Engineer: The target is the bacterial PTS fructose transporter subunit IIA, with the sequence MELTEILTTDLILYPVQATTKEDVISQLVNVLVKNGKLSEPEEAKSAIIKREEVMTTGVGKGVALPHGKYAHTEEVLISFGISKEGVNFDAIDGQPVHIFVLLLTPEKYPSKHLKLLSKFSRMLNIAECREELLTADSATEIAEILYRYDKTM

The starting binder is SPFASDEGFLAILAHDAEGLPEAEREDFQRRLREIRRALERLRNGDPAAAAEIERLLDELVDSV

Analyst: All structures and binding outcomes here are computed predictions, not measurements.

Engineer: In the first trial, does the binder mutation Leu57Trp reduce its hold on the target?

Analyst: No, the predicted hold becomes firmer. Leu57, in helix 3, rests against target Arg122. Tryptophan keeps that contact and reaches target Ser121, so its broad ring probably covers more surface. This design becomes the reference, the best so far, on which the next trial builds.

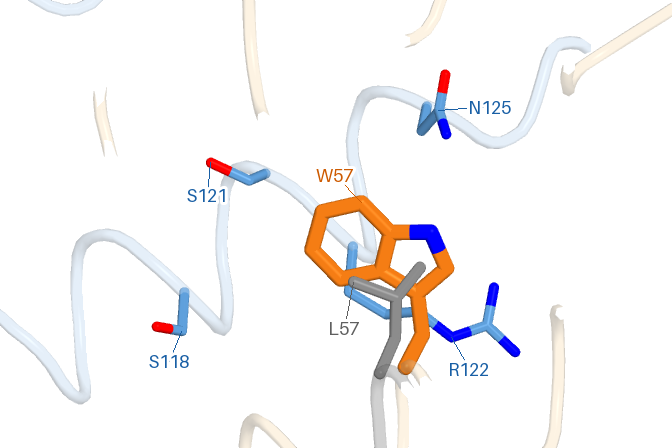
Leu57Trp near target Ser121 and Arg122, with the old side chain gray, the new one orange and target residues blue. Only one of the repeated predictions is pictured each time, with dashes for its possible hydrogen bonds; some don't hold up in repeat predictions, and the text doesn't count them.

Engineer: Does Glu54Asp leave the affinity intact?

Analyst: Yes, predicted affinity is intact. Either acid only grazes target Arg122 from helix 3, so shortening it seems to cost little. The reference keeps Glu54.

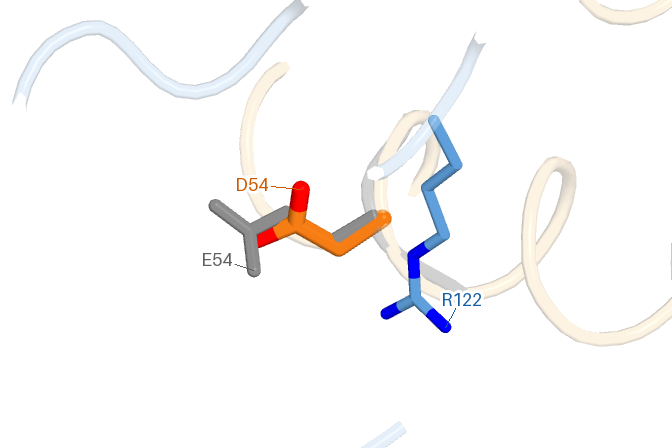
Glu54Asp beside target Arg122.

Engineer: Do Pro2Leu, Asp6Phe, Leu20Thr and Phe28Trp together improve or spoil binding?

Analyst: They spoil predicted binding badly. Position 2 loses its backbone hydrogen bond to target Lys61, and Phe6 merely leans on target Asn125, where aspartate made a hydrogen bond. Loop residue 20 loses its backbone bond to target Ser111, while Trp28 adds contact with target Lys115. The lost bonds may outweigh the added packing, but no mutation can be singled out. All are dropped.

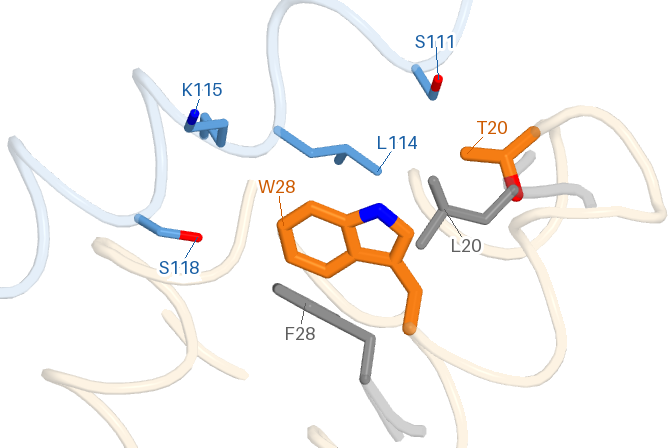
Leu20Thr and Phe28Trp near target Ser111, Leu114 and Lys115.

Engineer: Does Val64Ile weaken the hold?

Analyst: No, the modelled hold is about the same. At the binder's tail, both residues lie against target Leu114 and Lys115, and the extra carbon finds no new partner. Val64 stays.

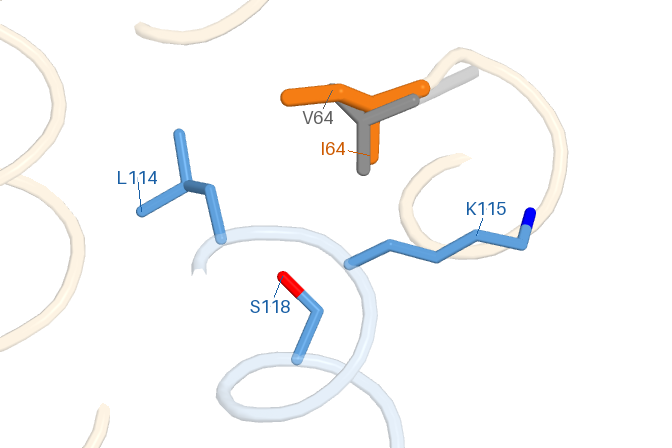
Val64Ile beside target Leu114 and Lys115.

Engineer: Does affinity survive Gly8Gln?

Analyst: Predicted affinity actually increases. Gly8, in helix 1, hardly reaches target Val59 and Ile92. Glutamine sits against both and hydrogen-bonds to the backbone of target Thr56, while binder Ser5 gains a bond to the backbone of target Val59. Filling the space probably helps, and glutamine also suits a helix better than glycine. Gln8 joins the reference.

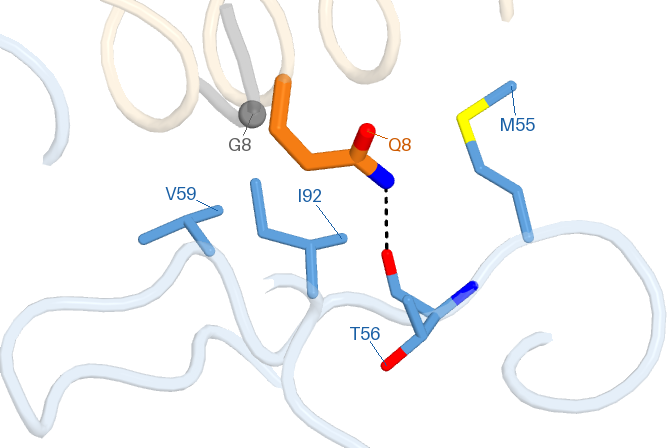
Gly8Gln among target Thr56, Val59 and Ile92.

Engineer: Is Ser5Thr a help or a hindrance?

Analyst: It seems to be neither in the predictions. Both hydroxyl-bearing residues bond to the backbone of target Val59 and touch target Lys61. Threonine adds packing against Val59 without a clear benefit, so the reference is unchanged.

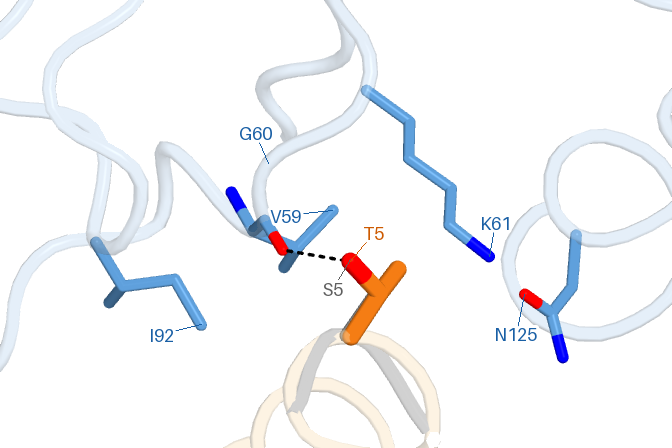
Ser5Thr beside target Val59 and Lys61.

Engineer: Does Leu13Val loosen the binder's grip?

Analyst: Yes, the predicted grip is far weaker. Leu13 extends from helix 1 onto target Leu117 and Ser118, whereas valine only brushes target Leu114 and Leu117. Binder Gly19 and Val61 also lose backbone bonds to the target. Valine is still hydrophobic, so its shorter reach and branching near the backbone are the likely problems. Leu13 stays.

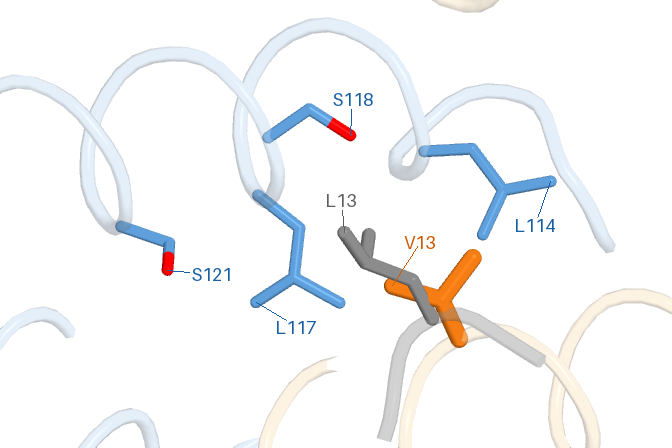
Leu13Val facing target Leu114, Leu117 and Ser118.

Engineer: Is affinity preserved with Ser5Thr, Asp16Glu, Glu24Gln and Val61Ile combined?

Analyst: It goes up in the predictions. Thr5 again adds packing on target Val59. Glu16, in helix 1, keeps the salt bridge to target Arg51 and hydrogen bonds to target His67 and His113, and now reaches Leu117. Gln24, in helix 2, bonds to target Ser111, which glutamate did not steadily touch, although binder residues 19 and 20 lose their backbone bonds to it. Ile61, in helix 3, keeps valine's backbone bond to target Lys115 and its packing against Ser118 and Lys119. The credit cannot be divided here, and all four enter the reference.

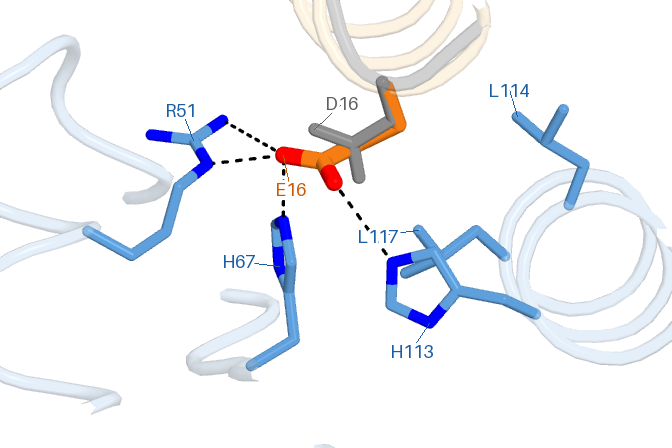
Asp16Glu among target Arg51, His67, His113 and Leu117.

Engineer: Do Asp6Ser, Ala17Phe, Asp58Val and Leu60Val tend to improve or spoil binding to the target?

Analyst: They tend to spoil it in the predictions. Ser6 still bonds to target Asn125, and positions 17 and 60 remain on the fringe of the interface. Val58 cannot make aspartate's salt bridge to target Arg122, and binder Gln24 loses its bond to target Ser111. Putting valines in helix 3 might also destabilize it, but the cause is not isolated. None is kept.

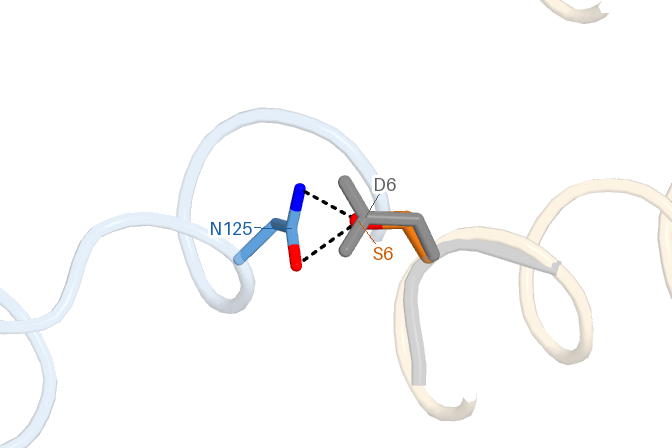
Asp6Ser beside target Asn125.

Engineer: Do Asp6Glu, Leu13Asn, Phe28Leu and Ile61Arg reduce the hold?

Analyst: Yes, the computed hold is reduced. Glu6 still bonds to target Asn125. Asn13 gains a bond to target Ser121, but puts a polar group against target Leu117. Leu28 largely withdraws from target Leu114. Arg61 reaches target Met153, yet gives up packing on Ser118 and Lys119 and brings positive charge close to the target's Arg122. Several of these could hurt, and the reference stands.

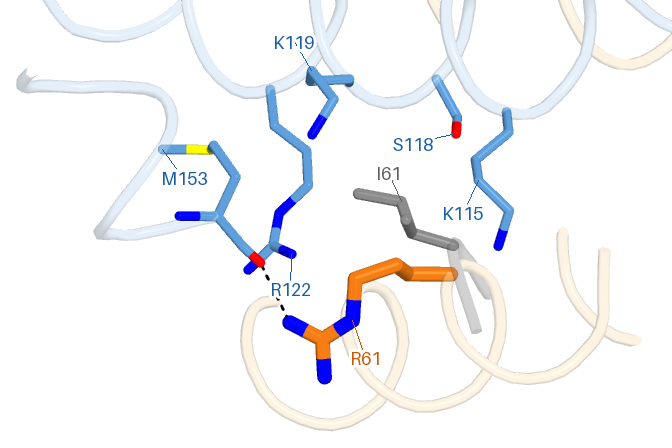
Ile61Arg near target Ser118, Lys119, Arg122 and Met153.

Engineer: Does Glu16Lys leave affinity intact?

Analyst: Yes, predicted affinity is essentially intact despite the charge reversal. The salt bridge to target Arg51 and the bonds to its histidines disappear. Lysine instead bonds to target Thr105 and lies along target Leu114 and Leu117. These contacts may compensate, or the original polar network may contribute less than it appears to. Glu16 remains.

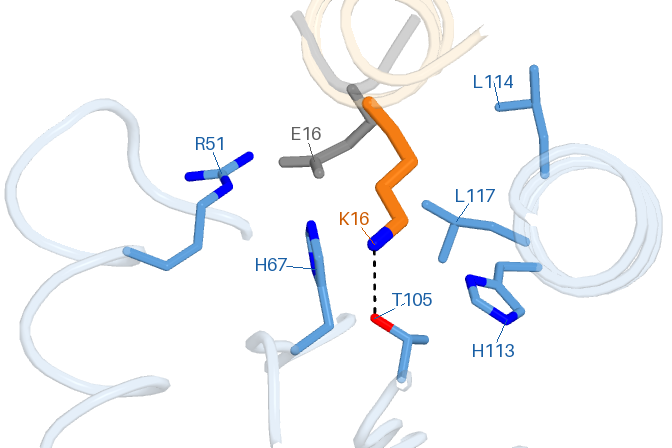
Glu16Lys near target Arg51, Thr105, Leu114 and Leu117.

Engineer: Do Ala4Thr, Gln8Glu, Asp58Glu and Ile61Asp improve or spoil binding?

Analyst: They spoil it severely in the model. Thr4 has no lasting contact, and Glu8 loses the bond to the backbone of target Thr56. Glu58 gives up the salt bridge to target Arg122. Asp61 forms one instead, but abandons packing on target Ser118 and Lys119. Placing charges where neutral side chains packed may be costly, though the effects are entangled. The set is discarded.

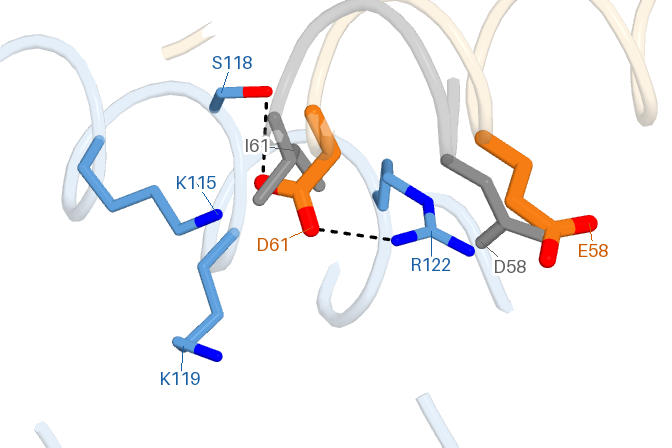
Ile61Asp and Asp58Glu near target Ser118, Lys119 and Arg122.

Engineer: Is the hold weakened by Thr5Lys, Gln8Gly, Ile12Leu and Trp57Val?

Analyst: Yes, it is predicted to weaken. Lys5 loses threonine's contacts, Gly8 leaves the space by target Val59 and Ile92 empty, and Val57 keeps target Arg122 but loses Ser118. Leu12, in helix 1, trades target Thr57 for Val59, Leu65 and Leu117. Removing two previously helpful side chains plausibly explains the decline, and could mask any benefit from Leu12. Nothing carries forward.

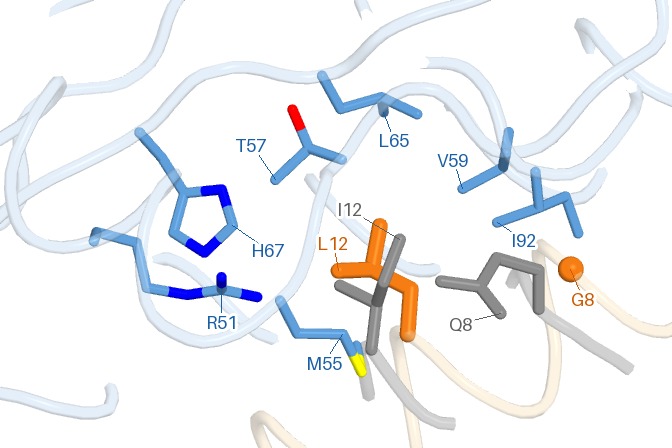
Ile12Leu and Gln8Gly near target Thr57, Val59, Leu65 and Ile92.

Engineer: Does the binder keep its affinity with Gln8Met?

Analyst: Yes, computed affinity is about the same. Methionine loses the hydrogen bond but settles against target Met55, Thr56, Val59 and Ile92. This suggests that a long, neutral side chain filling the space matters more than that particular bond. Gln8 stays.

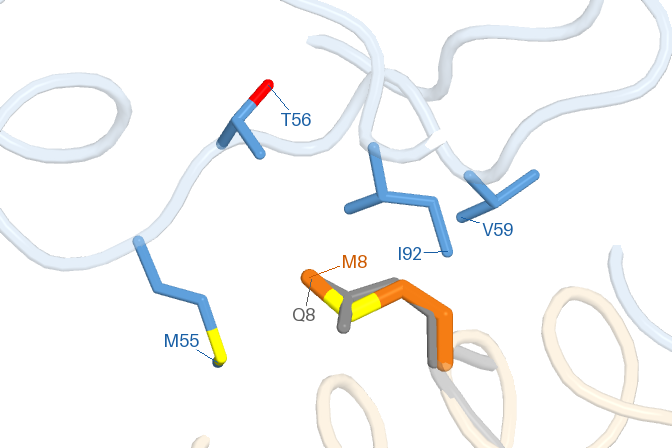
Gln8Met among target Met55, Thr56, Val59 and Ile92.

Engineer: Does Phe9Asp help or harm binding?

Analyst: It harms predicted binding. Phe9, in helix 1, fits against target Val59, Leu65, Ser121, Leu124 and Asn125. Aspartate hydrogen-bonds to Ser121 and Asn125 but loses both leucines. Polar bonds apparently cannot replace a ring covering this largely hydrophobic patch. Phe9 is retained.

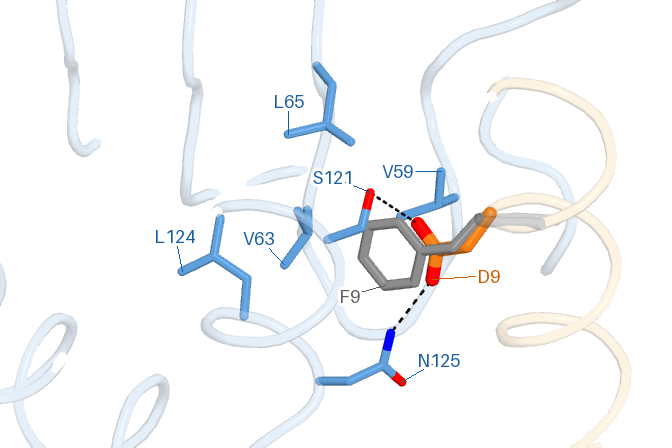
Phe9Asp near target Val59, Leu65, Ser121, Leu124 and Asn125.

Engineer: Does Leu13Lys reduce the hold?

Analyst: Yes, the predicted hold falls sharply. The binder can no longer be placed reliably, so lysine's contacts are unknown. Burying a charge where leucine meets target Leu117 and Ser118 is a plausible cause. The reference keeps leucine.

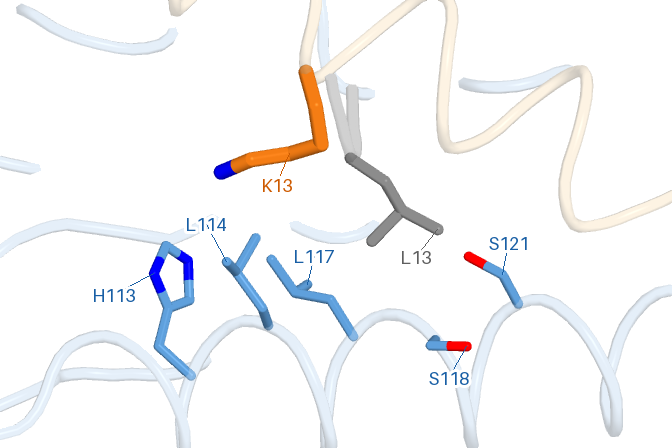
Leu13Lys with target Leu114, Leu117 and Ser118.

Engineer: Is affinity intact after Ala4Tyr, Thr5Trp, Leu13Tyr and Ile61Tyr?

Analyst: No, predicted affinity drops steeply. Tyr4 reaches target Gly60 and Lys61. Trp5 loses the bond to the backbone of target Val59 and spreads onto Leu124 and Asn125, which binder Phe9 no longer touches. Tyr13 adds a bond to target Ser118, while Tyr61 loses the backbone bond to target Lys115. The rings may crowd out well-fitted contacts, though none can be blamed individually. All are rejected.

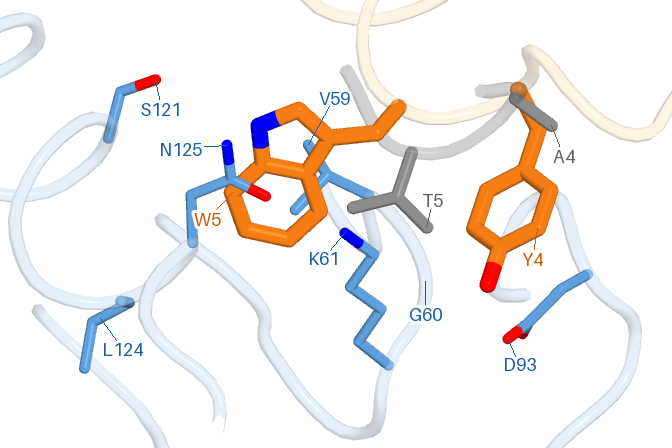
Thr5Trp and Ala4Tyr near target Gly60, Lys61, Leu124 and Asn125.

Engineer: Does Asp58Tyr improve or spoil binding?

Analyst: It seems to do neither in the predictions. The salt bridge to target Arg122 gives way to packing against target Met153. The bridge therefore looks replaceable, and its loss alone may not explain the earlier declines involving position 58. Asp58 stays.

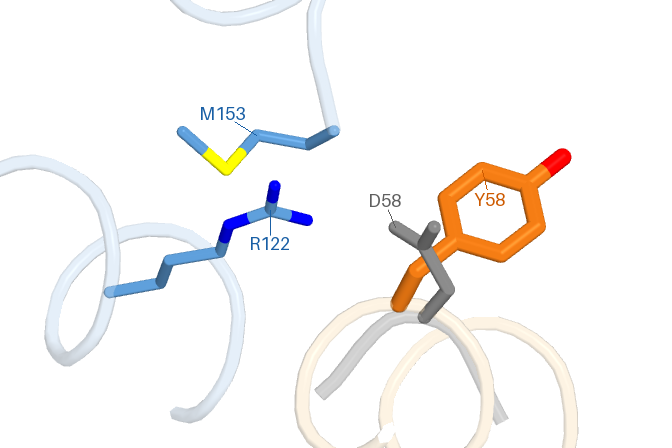
Asp58Tyr near target Arg122 and Met153.

Engineer: Does Glu16Asp loosen the hold?

Analyst: No, the predicted hold is unaffected. Aspartate keeps the interactions with target Arg51, His67 and His113, losing the contact with Leu117. Since Ser5Thr alone also made little difference, the earlier combined gain may owe more to Gln24 or Ile61, though neither is tested alone. The reference keeps Glu16.

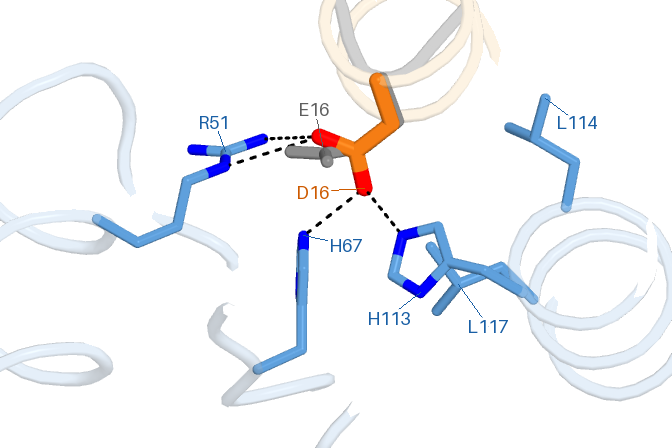
Glu16Asp among target Arg51, His67, His113 and Leu117.

Engineer: Which design is best overall?

Analyst: The one carrying Ser5Thr, Gly8Gln, Asp16Glu, Glu24Gln, Leu57Trp and Val61Ile. It has a confidently modelled interface and is predicted to bind far better than the starting design. Its sequence is SPFATDEQFLAILAHEAEGLPEAQREDFQRRLREIRRALERLRNGDPAAAAEIERLWDELIDSV

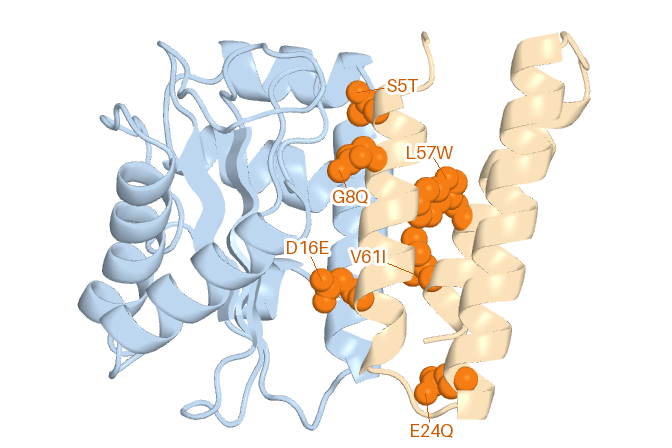
The whole final complex, with the target pale blue, the binder pale orange and side chains that differ from the start as orange spheres.

Engineer: What does this target want from a binder?

Analyst: The predictions favor close hydrophobic fit along helix 1. Binder position 13 does best as leucine against target Leu117 and Ser118, and every design replacing it fares worse. Position 9 favors phenylalanine over an acid at target Val59, Leu65 and Leu124. Position 8 favors a long, neutral side chain, glutamine or methionine, against target Val59 and Ile92.

On helix 3, tryptophan at 57 is favored beside target Arg122. With less certainty, so is an aliphatic residue at 61 against target Ser118 and Lys119, along with Gln24 bonding to target Ser111 from helix 2. Position 5 accepts serine or threonine, and the salt bridges from 16 and 58 can be traded for other contacts.

The predictions argue against shortening residue 13, putting charge at 9 or 13, or leaving glycine at 8. From combined mutations only, they also caution against charge at 61 and against crowding the interface with several large rings at once.